User: The target is a Rieske domain-containing protein from Pseudomonadota, possibly just one domain of it. Where does my 82-residue minibinder sit on it?

Target sequence: MAYENVCKQSLLYEGELVPCKLGDQEIVIMWPDGGKPKAYEARCPHEGVSLGRGDFNGRILYCTAHGWVFDGHSGKCLQPTGWAMKEYPMRLENGMVQVDIAGG

Starting binder: GRRERRRIIREGRRELRAAMVKKYPFLAKDPEFEIQLIFFFKEFARETAGVSDEEAERLMEEAKRRFWEQQEPRAERLARQQ

Predicted starting complex, target first:
């Protein structure tokens, strides 16, 4: 368990996706409409394409490589079913977003 | 600026979605509807990149009406299947 800073809290807005990195680990902070921000591995399960380049409308995250669609609240893949984004523990401390990638 | 343009698009998208889901509640769980919202507002952002924020707000109201008209036939068909 080791929480580390990944980006400023001020970069987070409801309905938006924030790509960031911790070392070589690519991370997305996804904040769905009516929900709370959560941190995920930025790798699409299909072919490992970065979800940080995906399109998020506050409800779904659309992966541009092969059109996979993830639910913004749960991180579960809606099309196709049976897959999910990998969530990491996240907290807000001292104006920073912190993530524990070992806890995922 | 870019921050204001993002706000205009985000709020316009939220308002349009809310209105459509109010009339067609099943769209709240319809991935195709959400995908169409994504593509429509990406195109709106691209088409309006060179206009003022005041003009972008004006164009947003026209865009909402256009999106609704484009989606309504599908929404009405799905409503009959409910």
């Amino acid at each position: 368990m080791a929480y580390e800073n990944v980006c400023k809290q001020s970069l987070l807005y409801e309905g938006e996706l924030v790509p960031c990195k911790l070392g070589d680990q690519e991370i997305v902070i996804m904040w769905p409409d009516g929900g709370k921000p959560k941190a995920y591995e930025a790798r699409c399960p299909h072919e490992g394409v970065s979800l940080g380049r995906g399109d998020f409308n506050g409800r779904i995250l659309y992966c541009t490589a092969h059109g996979w669609v993830f639910d913004g609240h749960s991180g579960k893949c809606l099309q196709p079913t049976g897959w999910a984004m990998k969530e990491y523990p996240m907290r807000l401390e001292n104006g920073m977003v912190q993530v524990d990638i070992a806890g995922g | 600026g870019r921050r204001e343009r993002r706000r205009i698009i985000r709020e316009g998208r939220r308002e349009l979605r809310a209105a459509m889901v109010k009339k067609y509640p099943f769209l709240a769980k319809d991935p195709e509807f959400e995908i169409q919202l994504i593509f429509f507002f990406k195109e709106f952002a691209r088409e309006t990149a060179g206009v003022s924020d005041e003009e972008a707000e004006r164009l947003m109201e026209e865009a909402k009406r256009r999106f609704w008209e484009q989606q309504e036939p599908r929404a009405e068909r799905l409503a009959r299947q409910q």

Advisor: The site spans strands and loops. Arginines on binder helix 1 reach target Y13, E14, E16, D33, N57 and R59, while helix 3 lies against target D55, N57, R59, I60, Y62 and V69. Every structure and binding outcome here comes from computation, not experiment. Each trial edits the template, meaning the best design so far.

User: Do A to N at position 28 and K to Y at position 42 make the binder stick better?

Advisor: No, predicted binding is far worse, with no reliable pose. Binder A28 only grazes target R59, but K42 forms a salt bridge with target D55. Tyrosine cannot supply that charge, a plausible cause, though the edits are not separated.

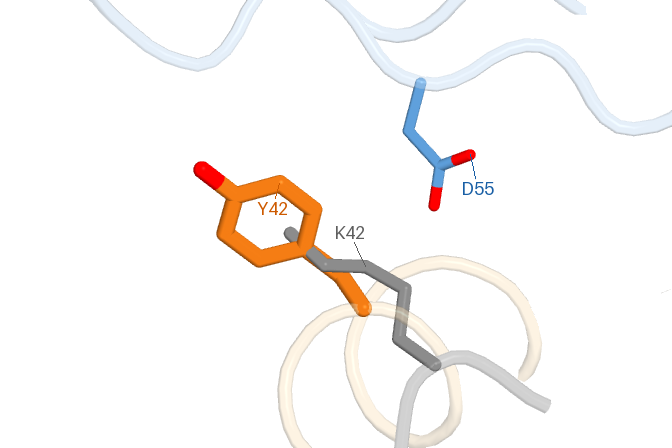
K to Y at position 42, with the old side chain gray, the new one orange and target D55 blue. Only one of the repeated predictions is pictured each time, with dashes for its possible hydrogen bonds; a bond that most other predictions lack is treated as absent in the text.

User: What do R to F at position 13 and L to Y at position 37 do to affinity?

Advisor: They reduce predicted affinity and leave the binder's placement uncertain. Binder R13 hydrogen-bonds to the backbone of target N57, which a phenylalanine ring cannot do. Binder L37 only brushes that asparagine.

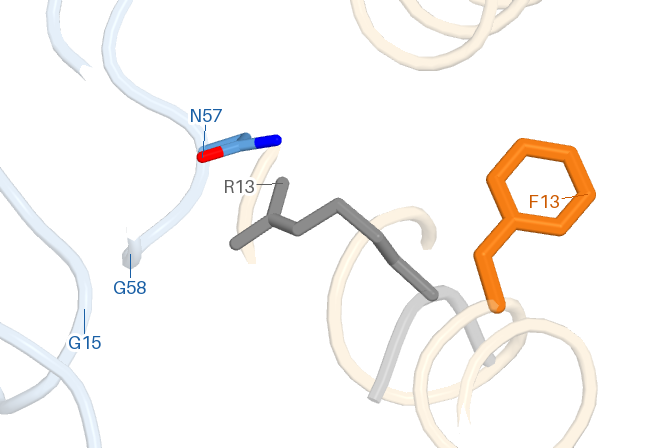
R to F at position 13, near target G15, N57 and G58.

User: What happens with I to E at position 35 and L to M at position 37?

Advisor: Modelled binding gets much weaker, and no dependable pose emerges. Binder I35 rests against target Y62 and V69, a largely nonpolar patch that probably suits a carboxylate poorly. The methionine may also contribute.

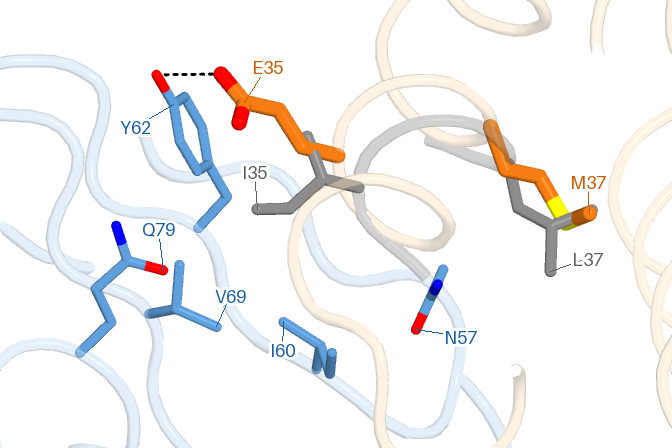
I to E at position 35 and L to M at position 37, near target N57, Y62 and V69.

User: Would R to Y at position 14 with E to R at position 34 outcompete the template?

Advisor: No, it is expected to lose heavily, with no clear pose. Binder R14 bonds to the backbone of target E14 and pairs with target D33. Binder E34 hydrogen-bonds to target N57 beside R59, which might repel an incoming arginine.

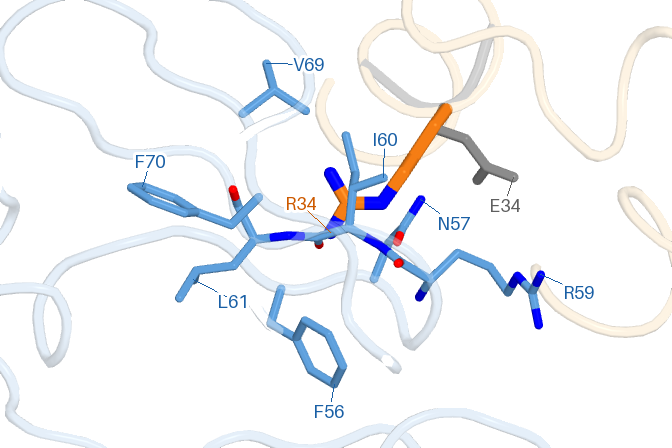
E to R at position 34, overlaid on the template's pose, near target N57, R59 and I60.

User: Do R to H at position 10 and I to L at position 38 tighten binding?

Advisor: No, predicted binding stays roughly level, so the template stands. Binder L38 keeps the packing against target D55, N57 and I60. Binder H10 touches target G15 and E16 without arginine's salt bridge to E16, and binder R14 and E34 lose polar bonds. The contacts don't explain why those losses cost so little.

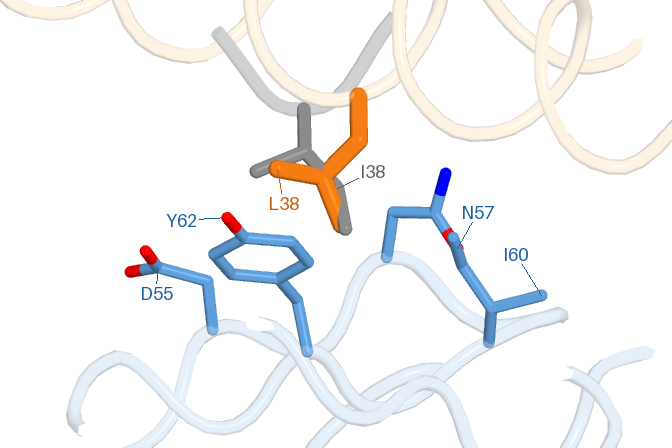
I to L at position 38, near target D55, N57, I60 and Y62.

User: How do R to Y at position 3 and E to K at position 32 affect affinity?

Advisor: They sharply reduce computed affinity, leaving no trustworthy pose. Binder R3 lies against target Y13 and hydrogen-bonds to it, while binder E32 has no lasting contact. Losing the arginine may matter, but so may the charge reversal.

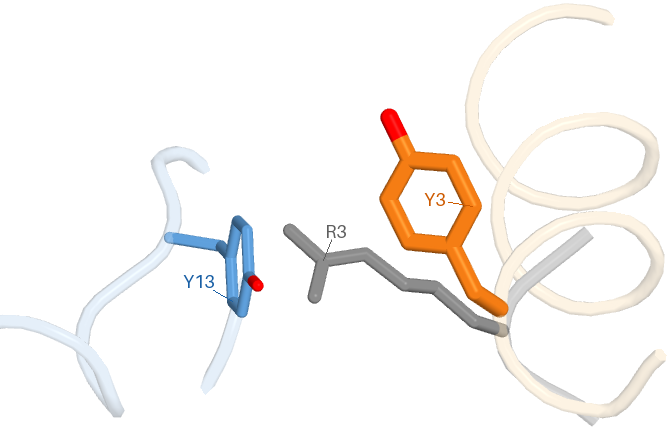
R to Y at position 3, overlaid on the template's pose, beside target Y13.

User: What happens if we go with R to P at position 2 and L to I at position 37?

Advisor: Predicted binding improves, and both edits enter the template. Binder position 2 has no stable target contact before or after, and position 37 still just skims target N57, so these contacts don't explain the gain.

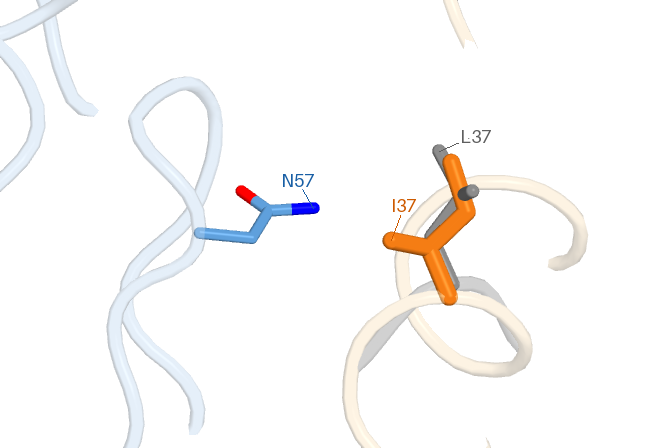
L to I at position 37, beside target N57.

User: Would I to M at position 37 with I to P at position 38 beat the template?

Advisor: No, it is predicted to lose badly, without a settled pose. Binder I37 is peripheral, but I38 nestles against target D55, N57 and I60. Proline lacks a backbone amide hydrogen and probably distorts helix 3 there.

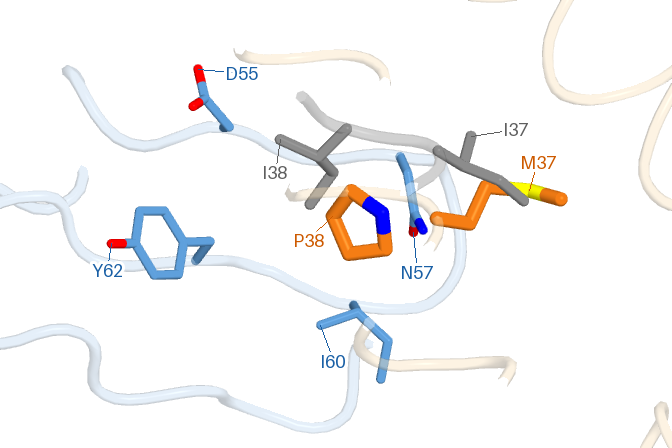
I to M at position 37 and I to P at position 38, near target D55, N57 and I60.

User: Do E to T at position 34 and K to H at position 42 help the binder stick?

Advisor: No, modelled binding is far worse and the pose is unresolved. Threonine may be too short to reproduce binder E34's side-chain bond to target N57. Histidine, mostly neutral, is probably a poor substitute for lysine opposite target D55.

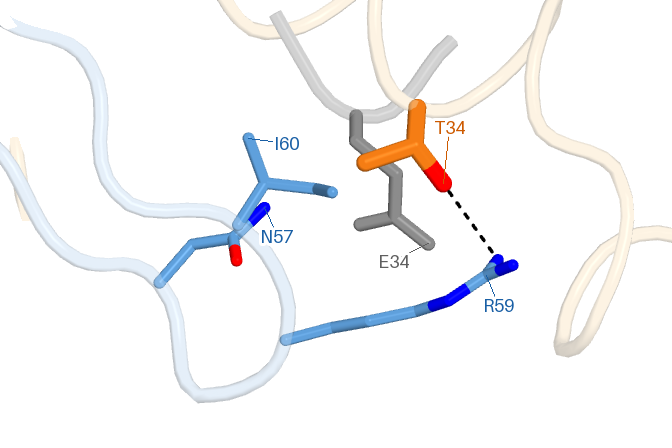
E to T at position 34, near target N57, R59 and I60.

User: What do R to N at position 6 and R to T at position 13 do to affinity?

Advisor: They greatly reduce predicted affinity, with no convincing placement. In this template, binder R6 forms a salt bridge with target E16, and binder R13 bonds to the backbone of target N57. Short, neutral replacements probably cannot maintain those links.

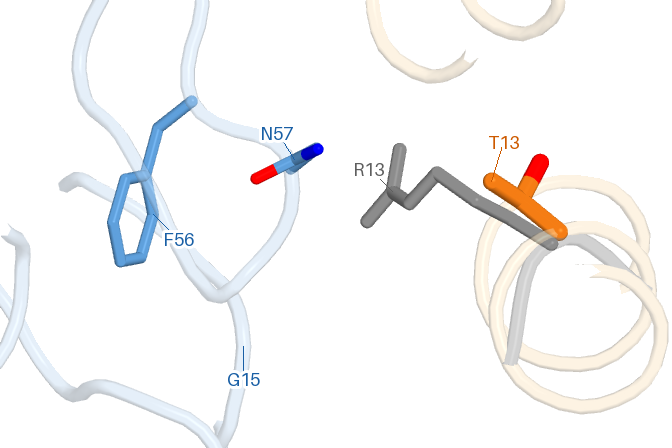
R to T at position 13, overlaid on the template's pose, near target G15, F56 and N57.

User: What happens with R to E at position 6 and R to E at position 17?

Advisor: Computed binding gets much weaker, and the pose is uncertain. Binder R17 sits against the like-charged target R59, so glutamate might look helpful there. However, binder E6 would face the acidic target E16, and that repulsion may outweigh any relief.

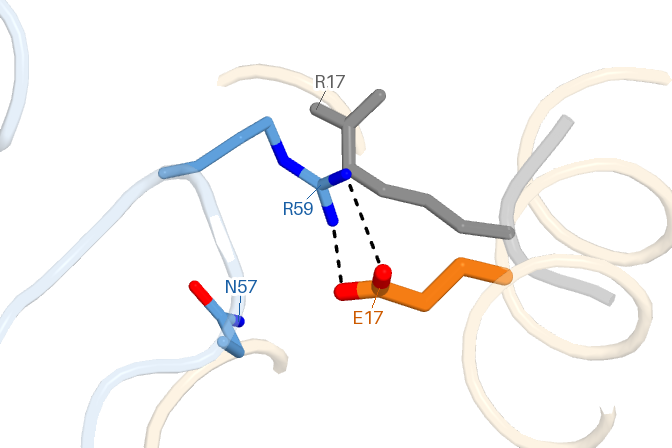
R to E at position 17, near target N57 and R59.

User: Would A to E at position 28 with E to S at position 47 outcompete the template?

Advisor: Yes, it is predicted to, and both edits carry forward. On helix 2, binder A28 has no steady contact, whereas E28 hydrogen-bonds through its backbone to target R59. Binder position 47 makes no lasting contact either way. The new bond may help, but neither edit is tested alone.

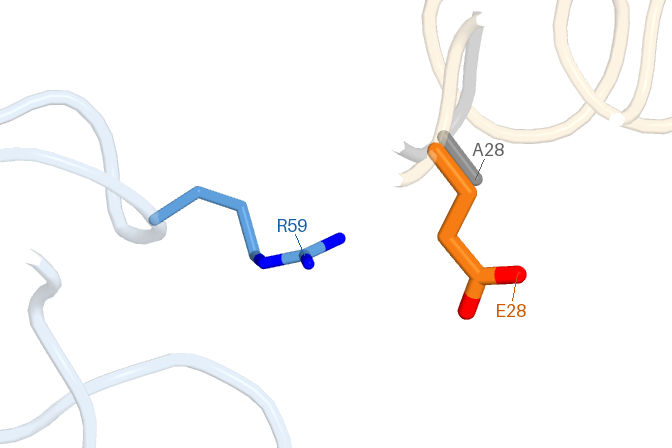
A to E at position 28, beside target R59.

User: Does P to V at position 31 make the binder stick better?

Advisor: Yes, it improves predicted binding and joins the template. Early in helix 3, binder P31 only grazes target I60, L78 and Q79. Valine settles against target V69 and L78, suggesting that its compact, branched side chain fits this hydrophobic patch better.

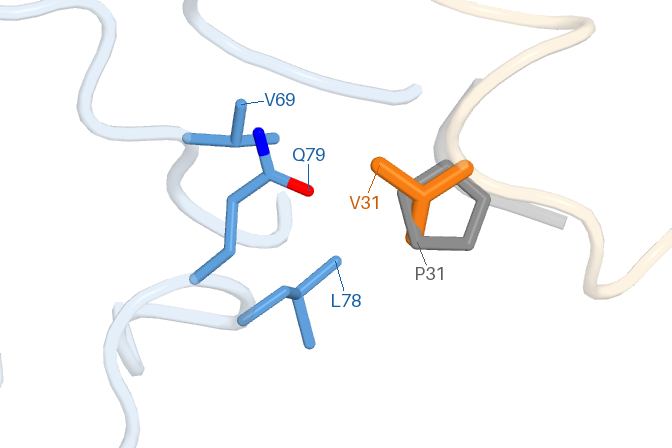
P to V at position 31, near target V69, L78 and Q79.

User: What does R to I at position 13 do to affinity?

Advisor: It reduces predicted affinity. Binder R13 hydrogen-bonds to the backbones of target G15 and N57, while isoleucine holds no steady contact. Binder R3, R10 and R14 also lose contacts with target Y13 or E14, suggesting that R13 anchors helix 1. A new salt bridge from binder E34 to target R59 does not compensate.

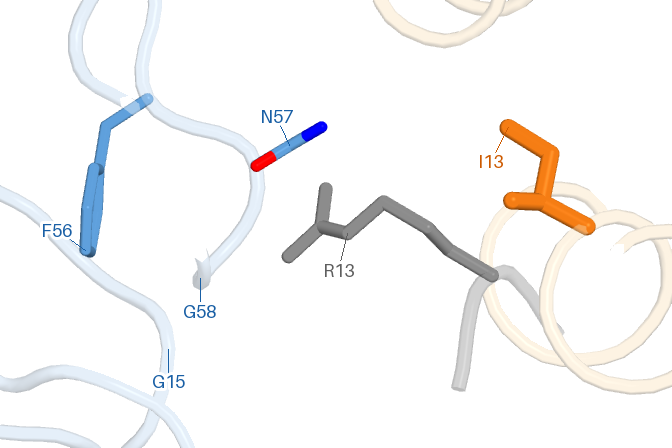
R to I at position 13, near target G15, F56, N57 and G58.

User: What happens with R to Y at position 13 and E to D at position 34?

Advisor: Modelled binding gets far weaker. The tyrosine keeps the bond to target N57 but not to G15. The aspartate still bonds to target N57, though no longer through its own backbone. Binder R3 loses target Y13 and binder R6 its salt bridge to target E16, so helix 1 may shift.

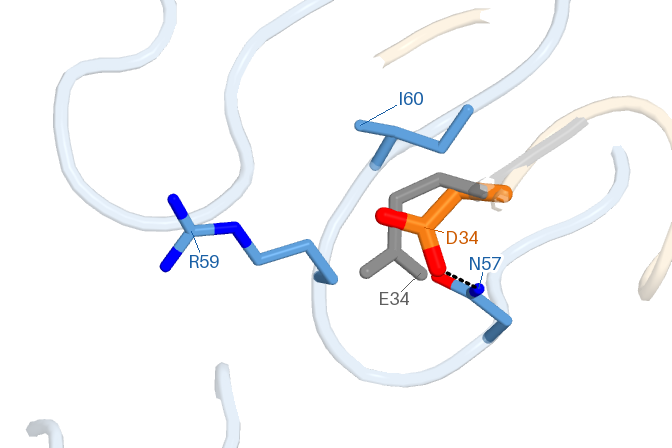
E to D at position 34, near target N57, R59 and I60.

User: Would V to L at position 31 with F to M at position 39 beat the template?

Advisor: No, it is expected to lose by a wide margin. Binder L31 keeps target V69 but trades L78 for I60 and Q79, while binder M39 still meets target Y62. Binder R17 loses its bonds to target D33 and N57, so altered packing may disturb the wider fit.

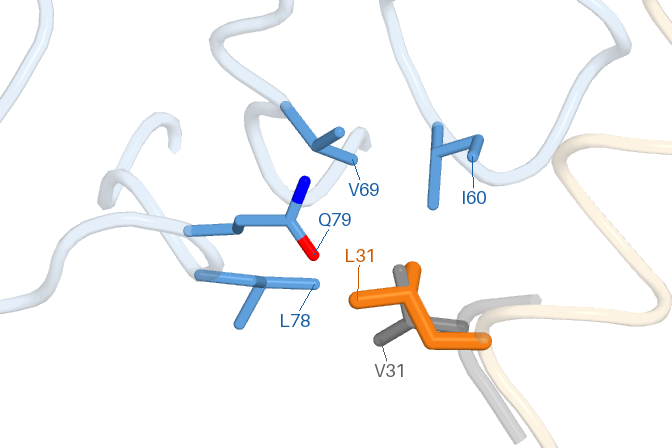
V to L at position 31, near target I60, V69, L78 and Q79.

User: Do I to Y at position 37 and K to Y at position 42 strengthen binding?

Advisor: No, predicted binding is much worse, with no credible pose. Binder I37 hardly meets target N57, whereas replacing binder K42 removes the charge paired with target D55. That loss may be responsible, as may the bulk of two rings.

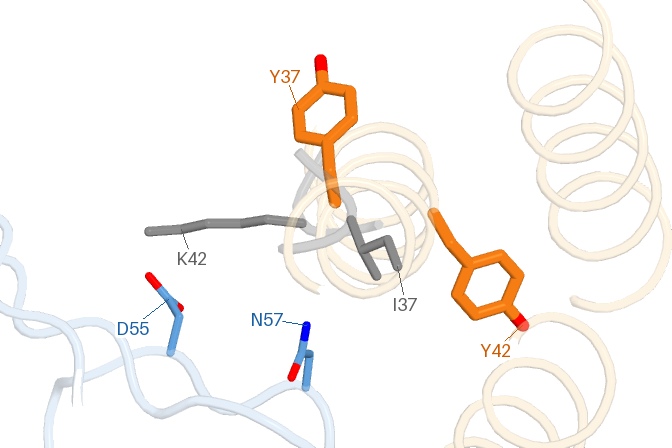
I to Y at position 37 and K to Y at position 42, overlaid on the template's pose, near target D55 and N57.

User: What do R to E at position 13 and E to N at position 34 do to affinity?

Advisor: They reduce computed affinity steeply. Binder E13 only brushes target N57, probably because it cannot donate arginine's hydrogen bonds. Binder N34 retains a side-chain bond to target N57 but not the backbone one, and binder R3 and R10 lose their packing against target Y13.

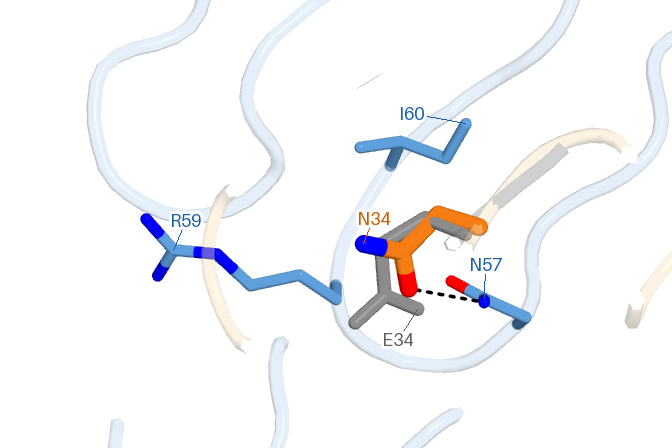
E to N at position 34, near target N57, R59 and I60.

User: Which design is best overall?

Advisor: The one combining R to P at position 2, A to E at position 28, P to V at position 31, L to I at position 37 and E to S at position 47. Its predicted binding is far better than the starting design's, and its interface is modelled with confidence.

Final sequence: GPRERRRIIREGRRELRAAMVKKYPFLEKDVEFEIQIIFFFKEFARSTAGVSDEEAERLMEEAKRRFWEQQEPRAERLARQQ

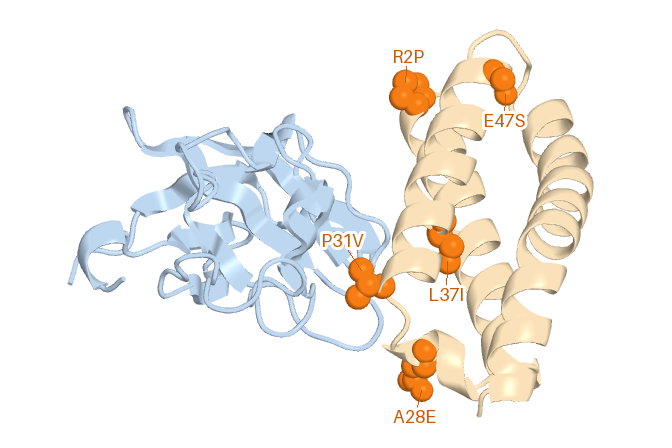
The whole final complex, with the target pale blue, the binder pale orange and side chains that differ from the start as orange spheres.

User: What does this target want from a binder?

Advisor: On helix 1, the predictions favor long, positive hydrogen-bond donors. Binder R3 meets target Y13, binder R6 and R10 pair with target E16, and binder R14 and R17 pair with target D33. The clearest case is binder R13, which reaches the target backbone at G15 and N57.

On helix 3, they favor hydrophobic packing with polar anchors. Valine at binder position 31, against target V69 and L78, is the only gain traced to a single edit. Binder I35 and F39 cover target Y62, and binder I38 covers target I60, where leucine appears tolerated. Binder E34 holds target N57, and binder K42 pairs with target D55.

The predictions argue against replacing binder R13, E34 or K42, putting acids at positions 6, 17 or 35, or placing proline at position 38. Apart from R13, those warnings rest on paired edits, so each position's share remains an inference.